# Minibinder design against a Mu Gp45 domain protein from Methylovulum psychrotolerans

The binder covers a largely hydrophobic surface of strands and loops on its target, the bacteriophage Mu Gp45 N-terminal domain-containing protein of Methylovulum psychrotolerans. All structures and outcomes here are computed rather than measured, and real binding may differ.

Target sequence: MQLIFATGNITLITGRKAQATVLDEEVLDNVKLVTPFGFSHAPKKGSQAYILFPSGDRTFGVAIVVGDNSYAMELAEGEVALNDDKGNFVQIKADGSVVLKSSVSVTIDAPSLAVNGNITATGTITGG

Starting binder, 63 residues: SMSRAEQQALFERVAREDEEAILAFLDGLLRLKGLSPEGRANAEQLKRNAIEFYDELIAMVRQ

The predicted pose of the binder on its target:
């Protein structure tokens, strides 16, 4: 029987490659991490991954990483979010508001910023 | 141990769930009233990219 699929956990990430542990204490090296075009992430060590072996070649695995439910946000029906493991997120709430949260800072790096609405701040706003 | 058919079904389910999460976020962006025409086009393109990506992954499992 040729095994075409495995589940495992990421133990090391080097660029777009990973090492993972799977059942029976097997360690897979050189696993290629893939995402849809336009999306990038560096998964956290310990993340669950689903690994394919094209043509059954176990020395060449291709994986998607499905994350770690311990960091999943609790969302109301219809809400969506992108979040990391440190409490940062972009959330679209059920009432239609959008929240961008960082515990450190947010940088917008662009030639210009257009705002169709009001800006309020609890601190100072300064320009160059 | 899982049969080949069971492995295929599990992977397809996981892949479709992963796809659904990405599409749900992009659909959330597309509901925003202030989204520019360029932002809308970019989000729609990202949806197409995601759909194609997961269709290709699932096709690999079905071989």
């Amino acid at each position: 029987m040729q095994l075409i699929f495995a589940t495992g956990n990421i133990t090391l990430i080097t660029g777009r490659k990973a090492q993972a542990t799977v059942l029976d204490e097997e360690v897979l090296d050189n696993v290629k991490l893939v995402t849809p075009f336009g999306f990038s992430h560096a998964p956290k060590k310990g993340s669950q991954a689903y690994i394919l072996f094209p043509s059954g070649d176990r020395t060449f695995g291709v994986a998607i990483v499905v994350g770690d439910n311990s960091y999943a946000m609790e969302l109301a029906e219809g809400e969506v979010a992108l979040n990391d493991d440190k409490g940062n997120f972009v959330q679209i709430k059920a009432d239609g508001s959008v929240v961008l949260k960082s515990s450190v800072s947010v940088t917008i790096d662009a030639p210009s910023l257009a705002v169709n609405g009001n800006i309020t701040a609890t601190g100072t706003i300064t320009g160059g | 141990s899982m049969s080949r058919a069971e492995q295929q079904a599990l992977f397809e389910r996981v892949a479709r769930e992963d796809e659904e999460a990405i599409l749900a976020f992009l659909d959330g962006l597309l509901r925003l009233k202030g989204l520019s025409p360029e932002g809308r086009a970019n989000a729609e393109q990202l949806k197409r990219n995601a759909i194609e990506f997961y269709d290709e992954l699932i096709a690999m499992v079905r071989q």

Helix 1 of the binder runs from target F5 and Y50 to a strand patch that includes V80, L82, V90 and I92. Helix 2 covers the target's V34–F39 loop and reaches its L52. Each round edits the incumbent, the best design so far. Below, residues belong to the binder unless marked as the target's.

Round 1. Engagement of the target by the L46R variant is predicted to wane. L46 in helix 2 rests on target G38 and F39, whereas the variant has no reliable placement. A charged side chain probably suits this nonpolar spot poorly, and the starting design stays.

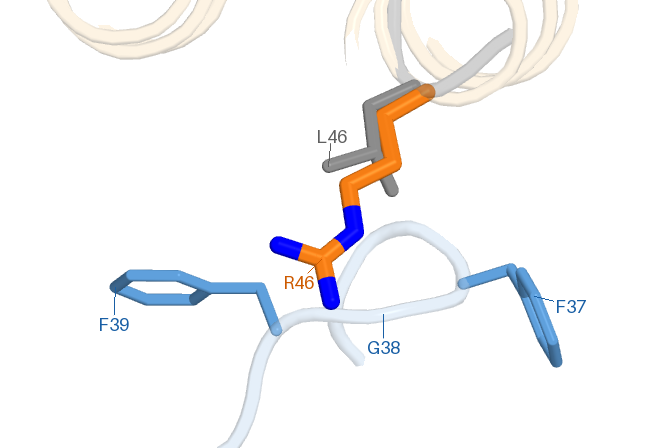
L46R beside target F37, G38 and F39, with the old side chain gray, the new one orange and target residues blue. Only one of the repeated predictions is pictured each time, with dashes for its possible hydrogen bonds; the description keeps to bonds found in a majority of the models.

Round 2. As a variant of the incumbent, N49V/F53Y is a weaker predicted binder. In helix 2, N49 meets target F37, and F53 lies against target V34, T35, P36 and I64. The binding mode becomes uncertain, so the cost of a branched valine cannot be separated from that of an added hydroxyl. Neither is kept.

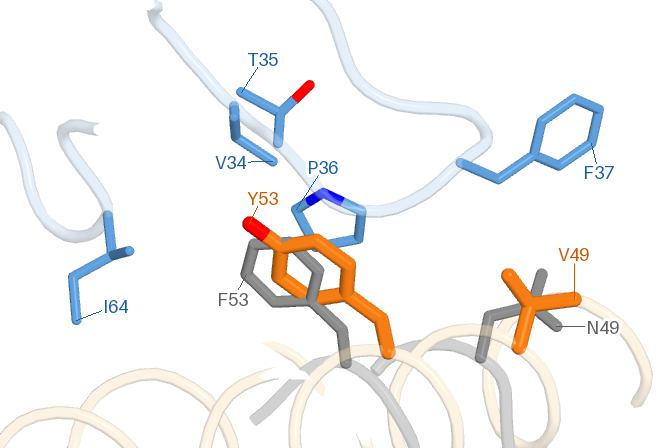
N49V/F53Y with target V34 to F37 and I64.

Round 3. Adding F25H/L46I should make binding weaker. F25 in helix 1 sits on target V80, A81, L82 and V90, a greasy patch that plausibly disfavors a smaller, polar ring. Isoleucine also reshapes the side chain facing target G38 and F39, so either edit could be responsible. The variant finds no convincing fit and is dropped.

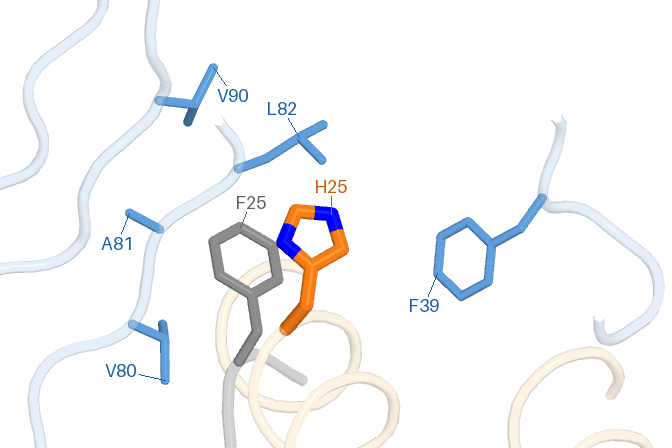
F25H with target F39, V80, A81, L82 and V90.

Round 4. Modelled engagement wanes with A24V/Y54M. A24 in helix 1 only grazes target V80, while Y54 in helix 2 leans on target P36. Aromatic rings pair well with proline, so losing the tyrosine may be the cost, though no dependable complex emerges to show it. The incumbent stands.

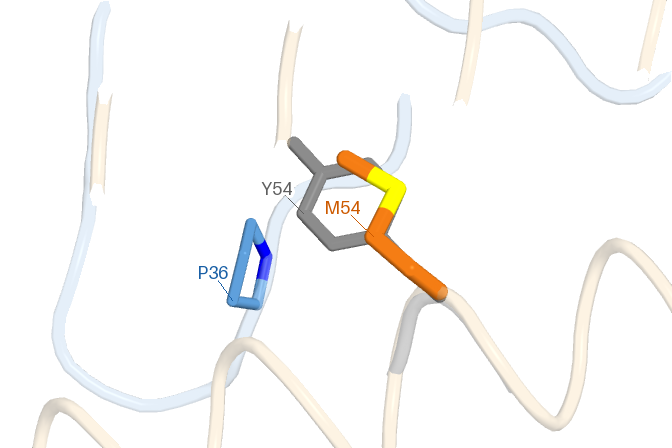
Y54M near target P36, with the variant laid onto the earlier design's pose.

Round 5. The F25W/F53H variant is a stronger predicted binder than the incumbent. W25 keeps target V80, A81, L82 and V90, and its larger ring also reaches I92. H53 holds target V34, T35 and P36 but gives up I64. Wider coverage of the hydrophobic patch may explain the gain, although neither edit is tested alone. Both are carried forward.

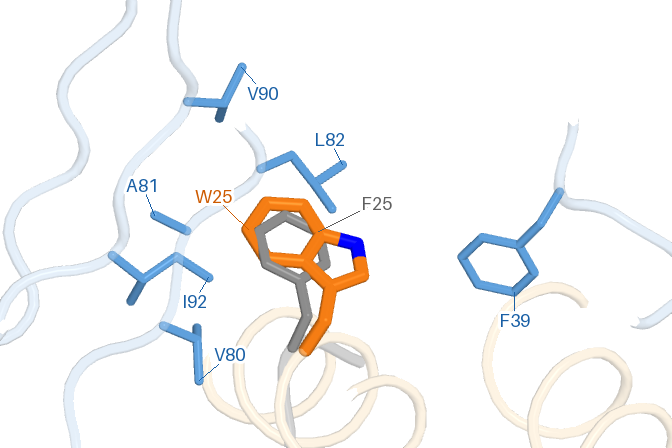
F25W with target F39, V80, A81, L82, V90 and I92.

Round 6. Adding R4V should make binding about the same. In the incumbent, R4 at the start of helix 1 only brushes target M1 and Q2, and valine is similarly loose against target Q2 and I4. Q8 gains a contact with target I4, to no evident benefit. The position looks peripheral, and the edit is not adopted.

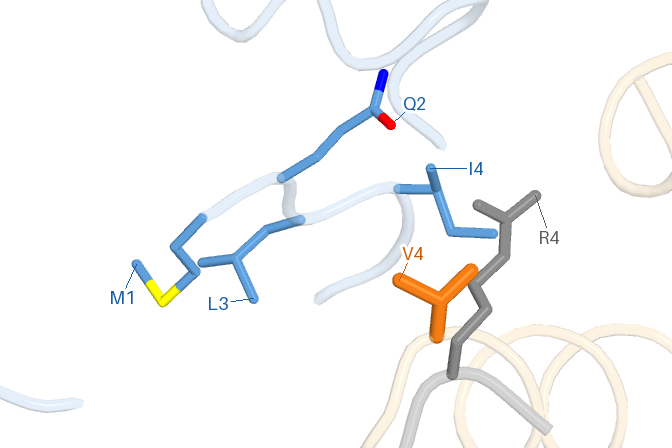
R4V beside target M1, Q2, L3 and I4.

Round 7. Engagement by the R4K/L26I/L46F variant is expected to weaken. R4 hardly meets the target, but L26 in helix 1 rests on target F39 and L46 now rests on target F37. Reshaping the leucines may spoil the fit around these rings, though the variant's placement is too uncertain to tell. The edits are discarded.

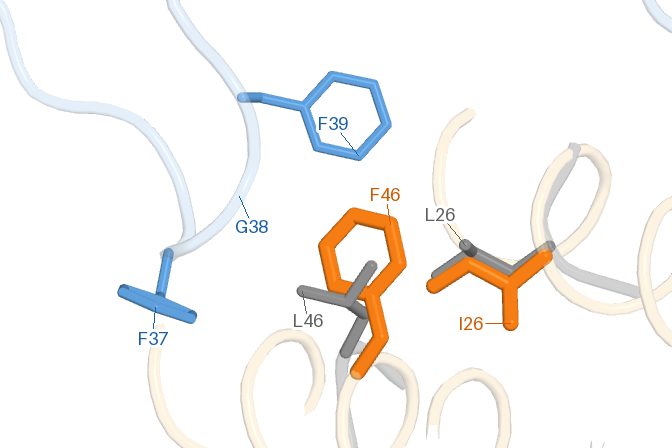
L26I/L46F with target F37, G38 and F39.

Round 8. As a variant of the incumbent, A15L is a far stronger predicted binder. A15 in helix 1 has no consistent contact, while leucine reaches target I64 and V65, probably filling hydrophobic space that a methyl group leaves open. Nearby, V14 gains target V65, and F11 gains target T7 and I51 while losing L52. A15L joins the incumbent.

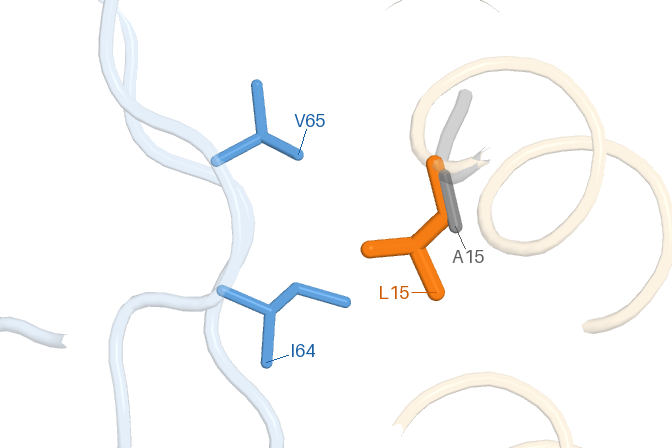
A15L with target I64 and V65.

Round 9. Adding D18S/L32K should make binding much weaker. D18 in helix 1 lies against target V65, and L32, in the loop between the helices, covers target V98. Serine shortens one side chain and lysine brings charge to a nonpolar contact, either of which might explain why no credible complex forms. Neither is retained.

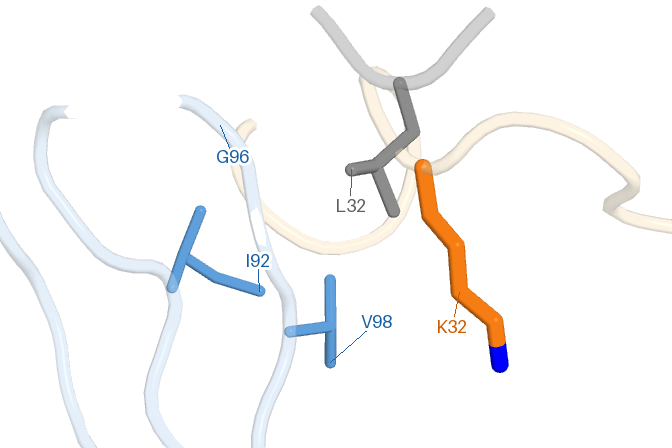
L32K near target I92, G96 and V98.

Round 10. Predicted engagement falls sharply with L32R/A50P. Arginine puts a charge where leucine meets target V98. A50 only skims target P36, but proline removes a backbone hydrogen bond and may distort helix 2. Both are plausible causes, and the variant, which has no settled position on the target, is set aside.

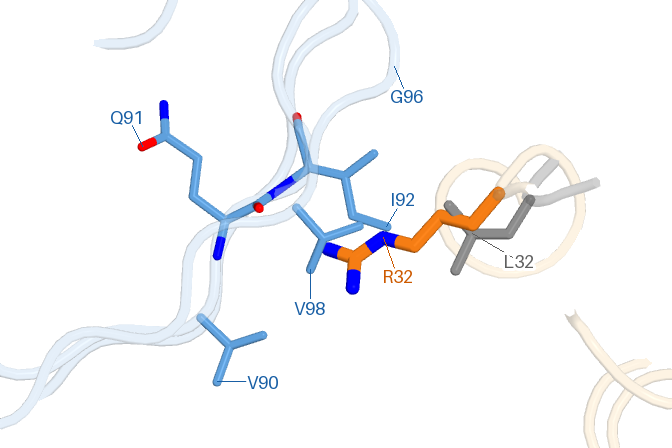
L32R near target V90, I92 and V98, with the variant overlaid on the earlier pose.

Round 11. The Q7F/F11Q/L32I variant is a far weaker predicted binder. In helix 1, Q7 touches target F5, and F11 nestles among target F5, T7, Y50, I51 and I64, while L32 in the loop meets target V98. Trading the well-surrounded F11 ring for an amide is the likeliest cause, but the edits are not separated and the fit is unresolved. The incumbent remains.

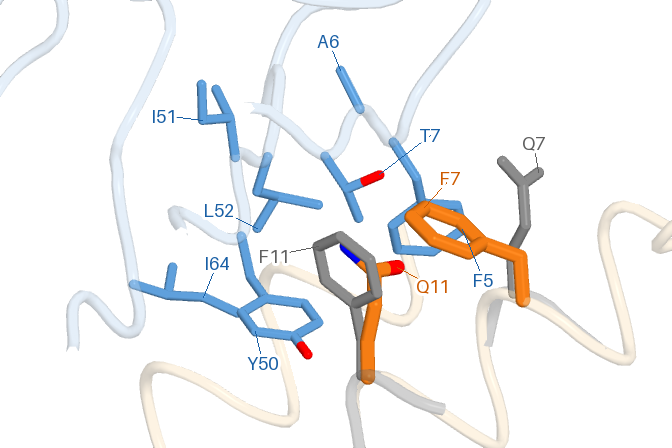
Q7F/F11Q near target F5, T7, Y50 and I64, superimposed on the earlier pose.

Round 12. Adding Q7G/L10D/F11Y should weaken binding greatly. Glycine removes the side chain facing target F5 and tends to loosen helices. Aspartate puts charge where L10 meets target Y50, and tyrosine adds a hydroxyl to the mostly nonpolar surroundings of F11. With no trustworthy arrangement to inspect, any of these could contribute, and none is kept.

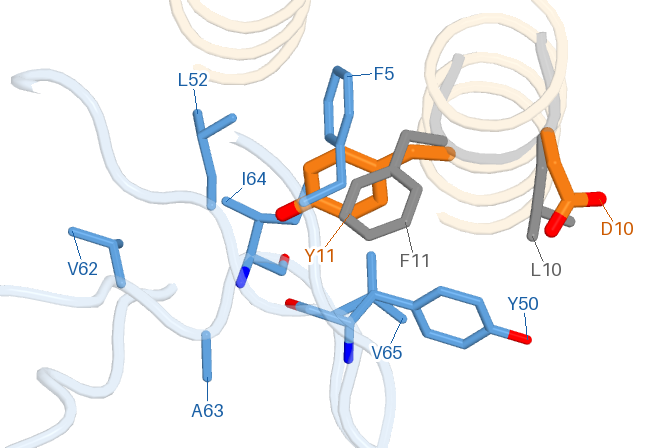
L10D/F11Y near target F5, Y50, L52 and I64, placed in the earlier pose.

Round 13. Engagement by the R31Q/A50E variant is predicted to drop steeply. R31 in helix 1 hydrogen-bonds to the backbone of target G78, which the shorter glutamine may not reach. Glutamate may also crowd the spot where A50 lightly meets target P36. The variant cannot be placed with confidence and is dropped.

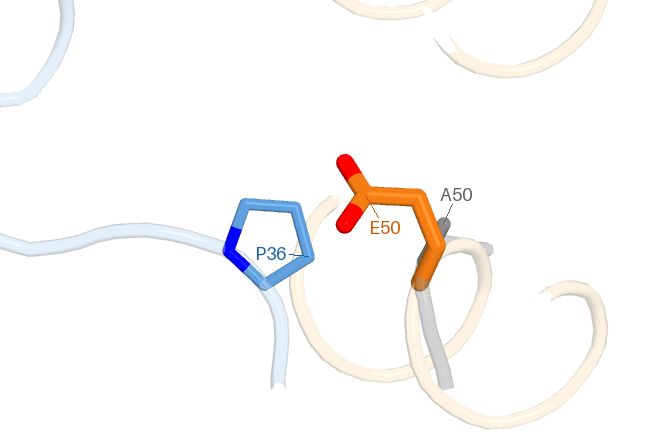
A50E beside target P36, with the variant laid onto the earlier pose.

Round 14. As a variant of the incumbent, V14L/W25M/A50S is a much weaker modelled binder. V14 contacts target Y50 and V65, W25 spans the patch around target L82 and V90, and A50 sits at the edge of target P36. Flexible methionine probably cannot replace the broad tryptophan ring, though the other edits may contribute. No clear binding mode appears, and the incumbent holds.

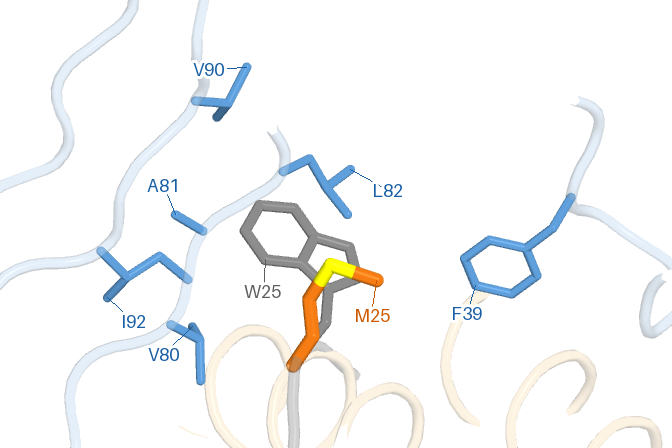
W25M near target F39, V80, L82, V90 and I92, overlaid on the earlier pose.

Round 15. Adding L15Y/G28Y/H53S should make binding far weaker. Tyrosine may be too bulky where L15 fits against target I64 and V65, or where G28 in helix 1 passes close to target V80 and I92. Serine removes the ring lying on target V34, T35 and P36. The complex is too uncertain to distinguish these causes, and the edits are left out.

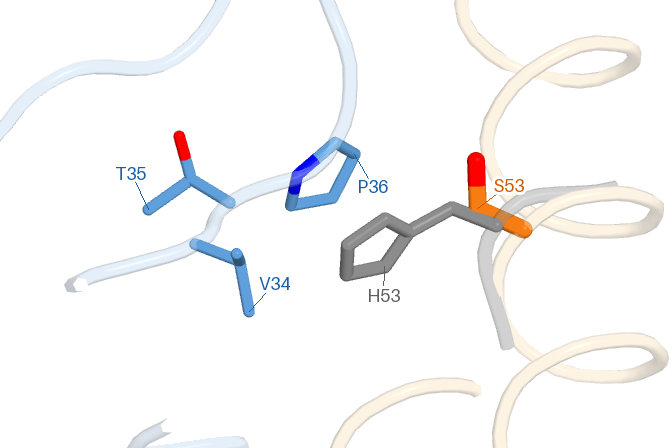
H53S near target V34, T35 and P36, superimposed on the earlier pose.

Round 16. Computed engagement wanes with L32F. Both leucine and phenylalanine rest on target V98, so the contacts do not explain the loss. Leucine stays.

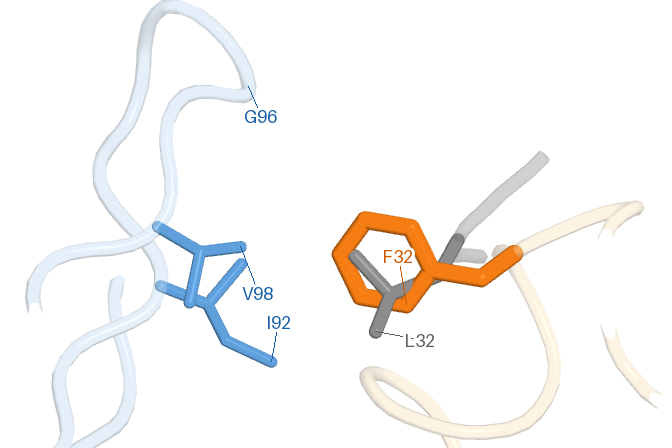
L32F with target I92, G96 and V98.

Round 17. The Q7W/Q8R/D27N variant is a stronger predicted binder than the incumbent. All three edits lie in helix 1. Where Q7 meets only target F5, W7 extends along the strand to A6 and T7. Position 8 still just grazes target F5, and position 27 still lacks a steady contact. Elsewhere, V61 gains target L52 and L15 loses target V65. The broad tryptophan is a plausible source of the gain, but it is not tested alone. All three edits are carried forward.

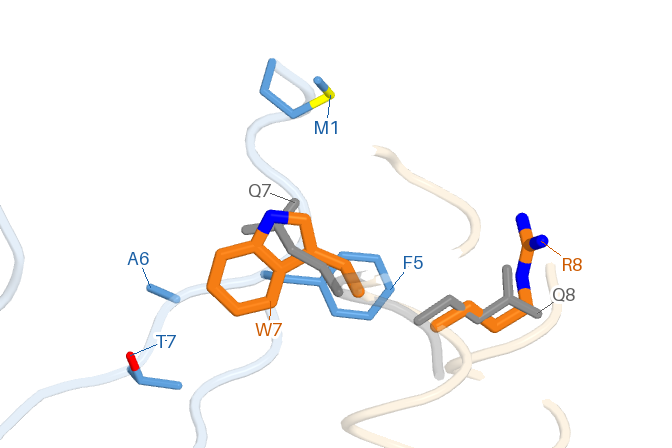
Q7W/Q8R with target M1, F5, A6 and T7.

The best design overall is that of round 17, carrying Q7W/Q8R/A15L/F25W/D27N/F53H. It is predicted to bind far better than the starting design, with a confidently modelled interface.

Final binder: SMSRAEWRALFERVLREDEEAILAWLNGLLRLKGLSPEGRANAEQLKRNAIEHYDELIAMVRQ

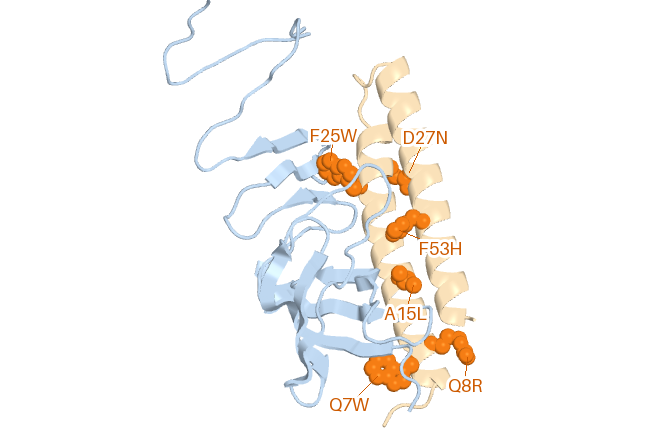
The final complex, with the target pale blue, the binder pale orange and side chains that differ from the start as orange spheres.

The predictions favor broad hydrophobic coverage from helix 1. W7 and F11 lie around target F5, L10 and V14 on target Y50, I22 and L26 on target F39, and W25 across the patch around target L82 and V90. Leucine at 15, against target I64, is the one large gain traced to a single edit. In the loop, leucine at 32 is preferred over phenylalanine against target V98.

On helix 2, the favored design sets L46 and N49 against target F37, the rings of H53 and Y54 against target P36, L57 against target I64, and M60 and V61 against target L52. Binder position 4 tolerates valine without benefit.

The predictions disfavor arginine at 46. Combined edits also suggest, less firmly, avoiding charge at 10 or 32, polar groups at 11, smaller side chains at 25 and loss of the rings at 53 or 54, and leaving D18, R31 and the small A50 in place.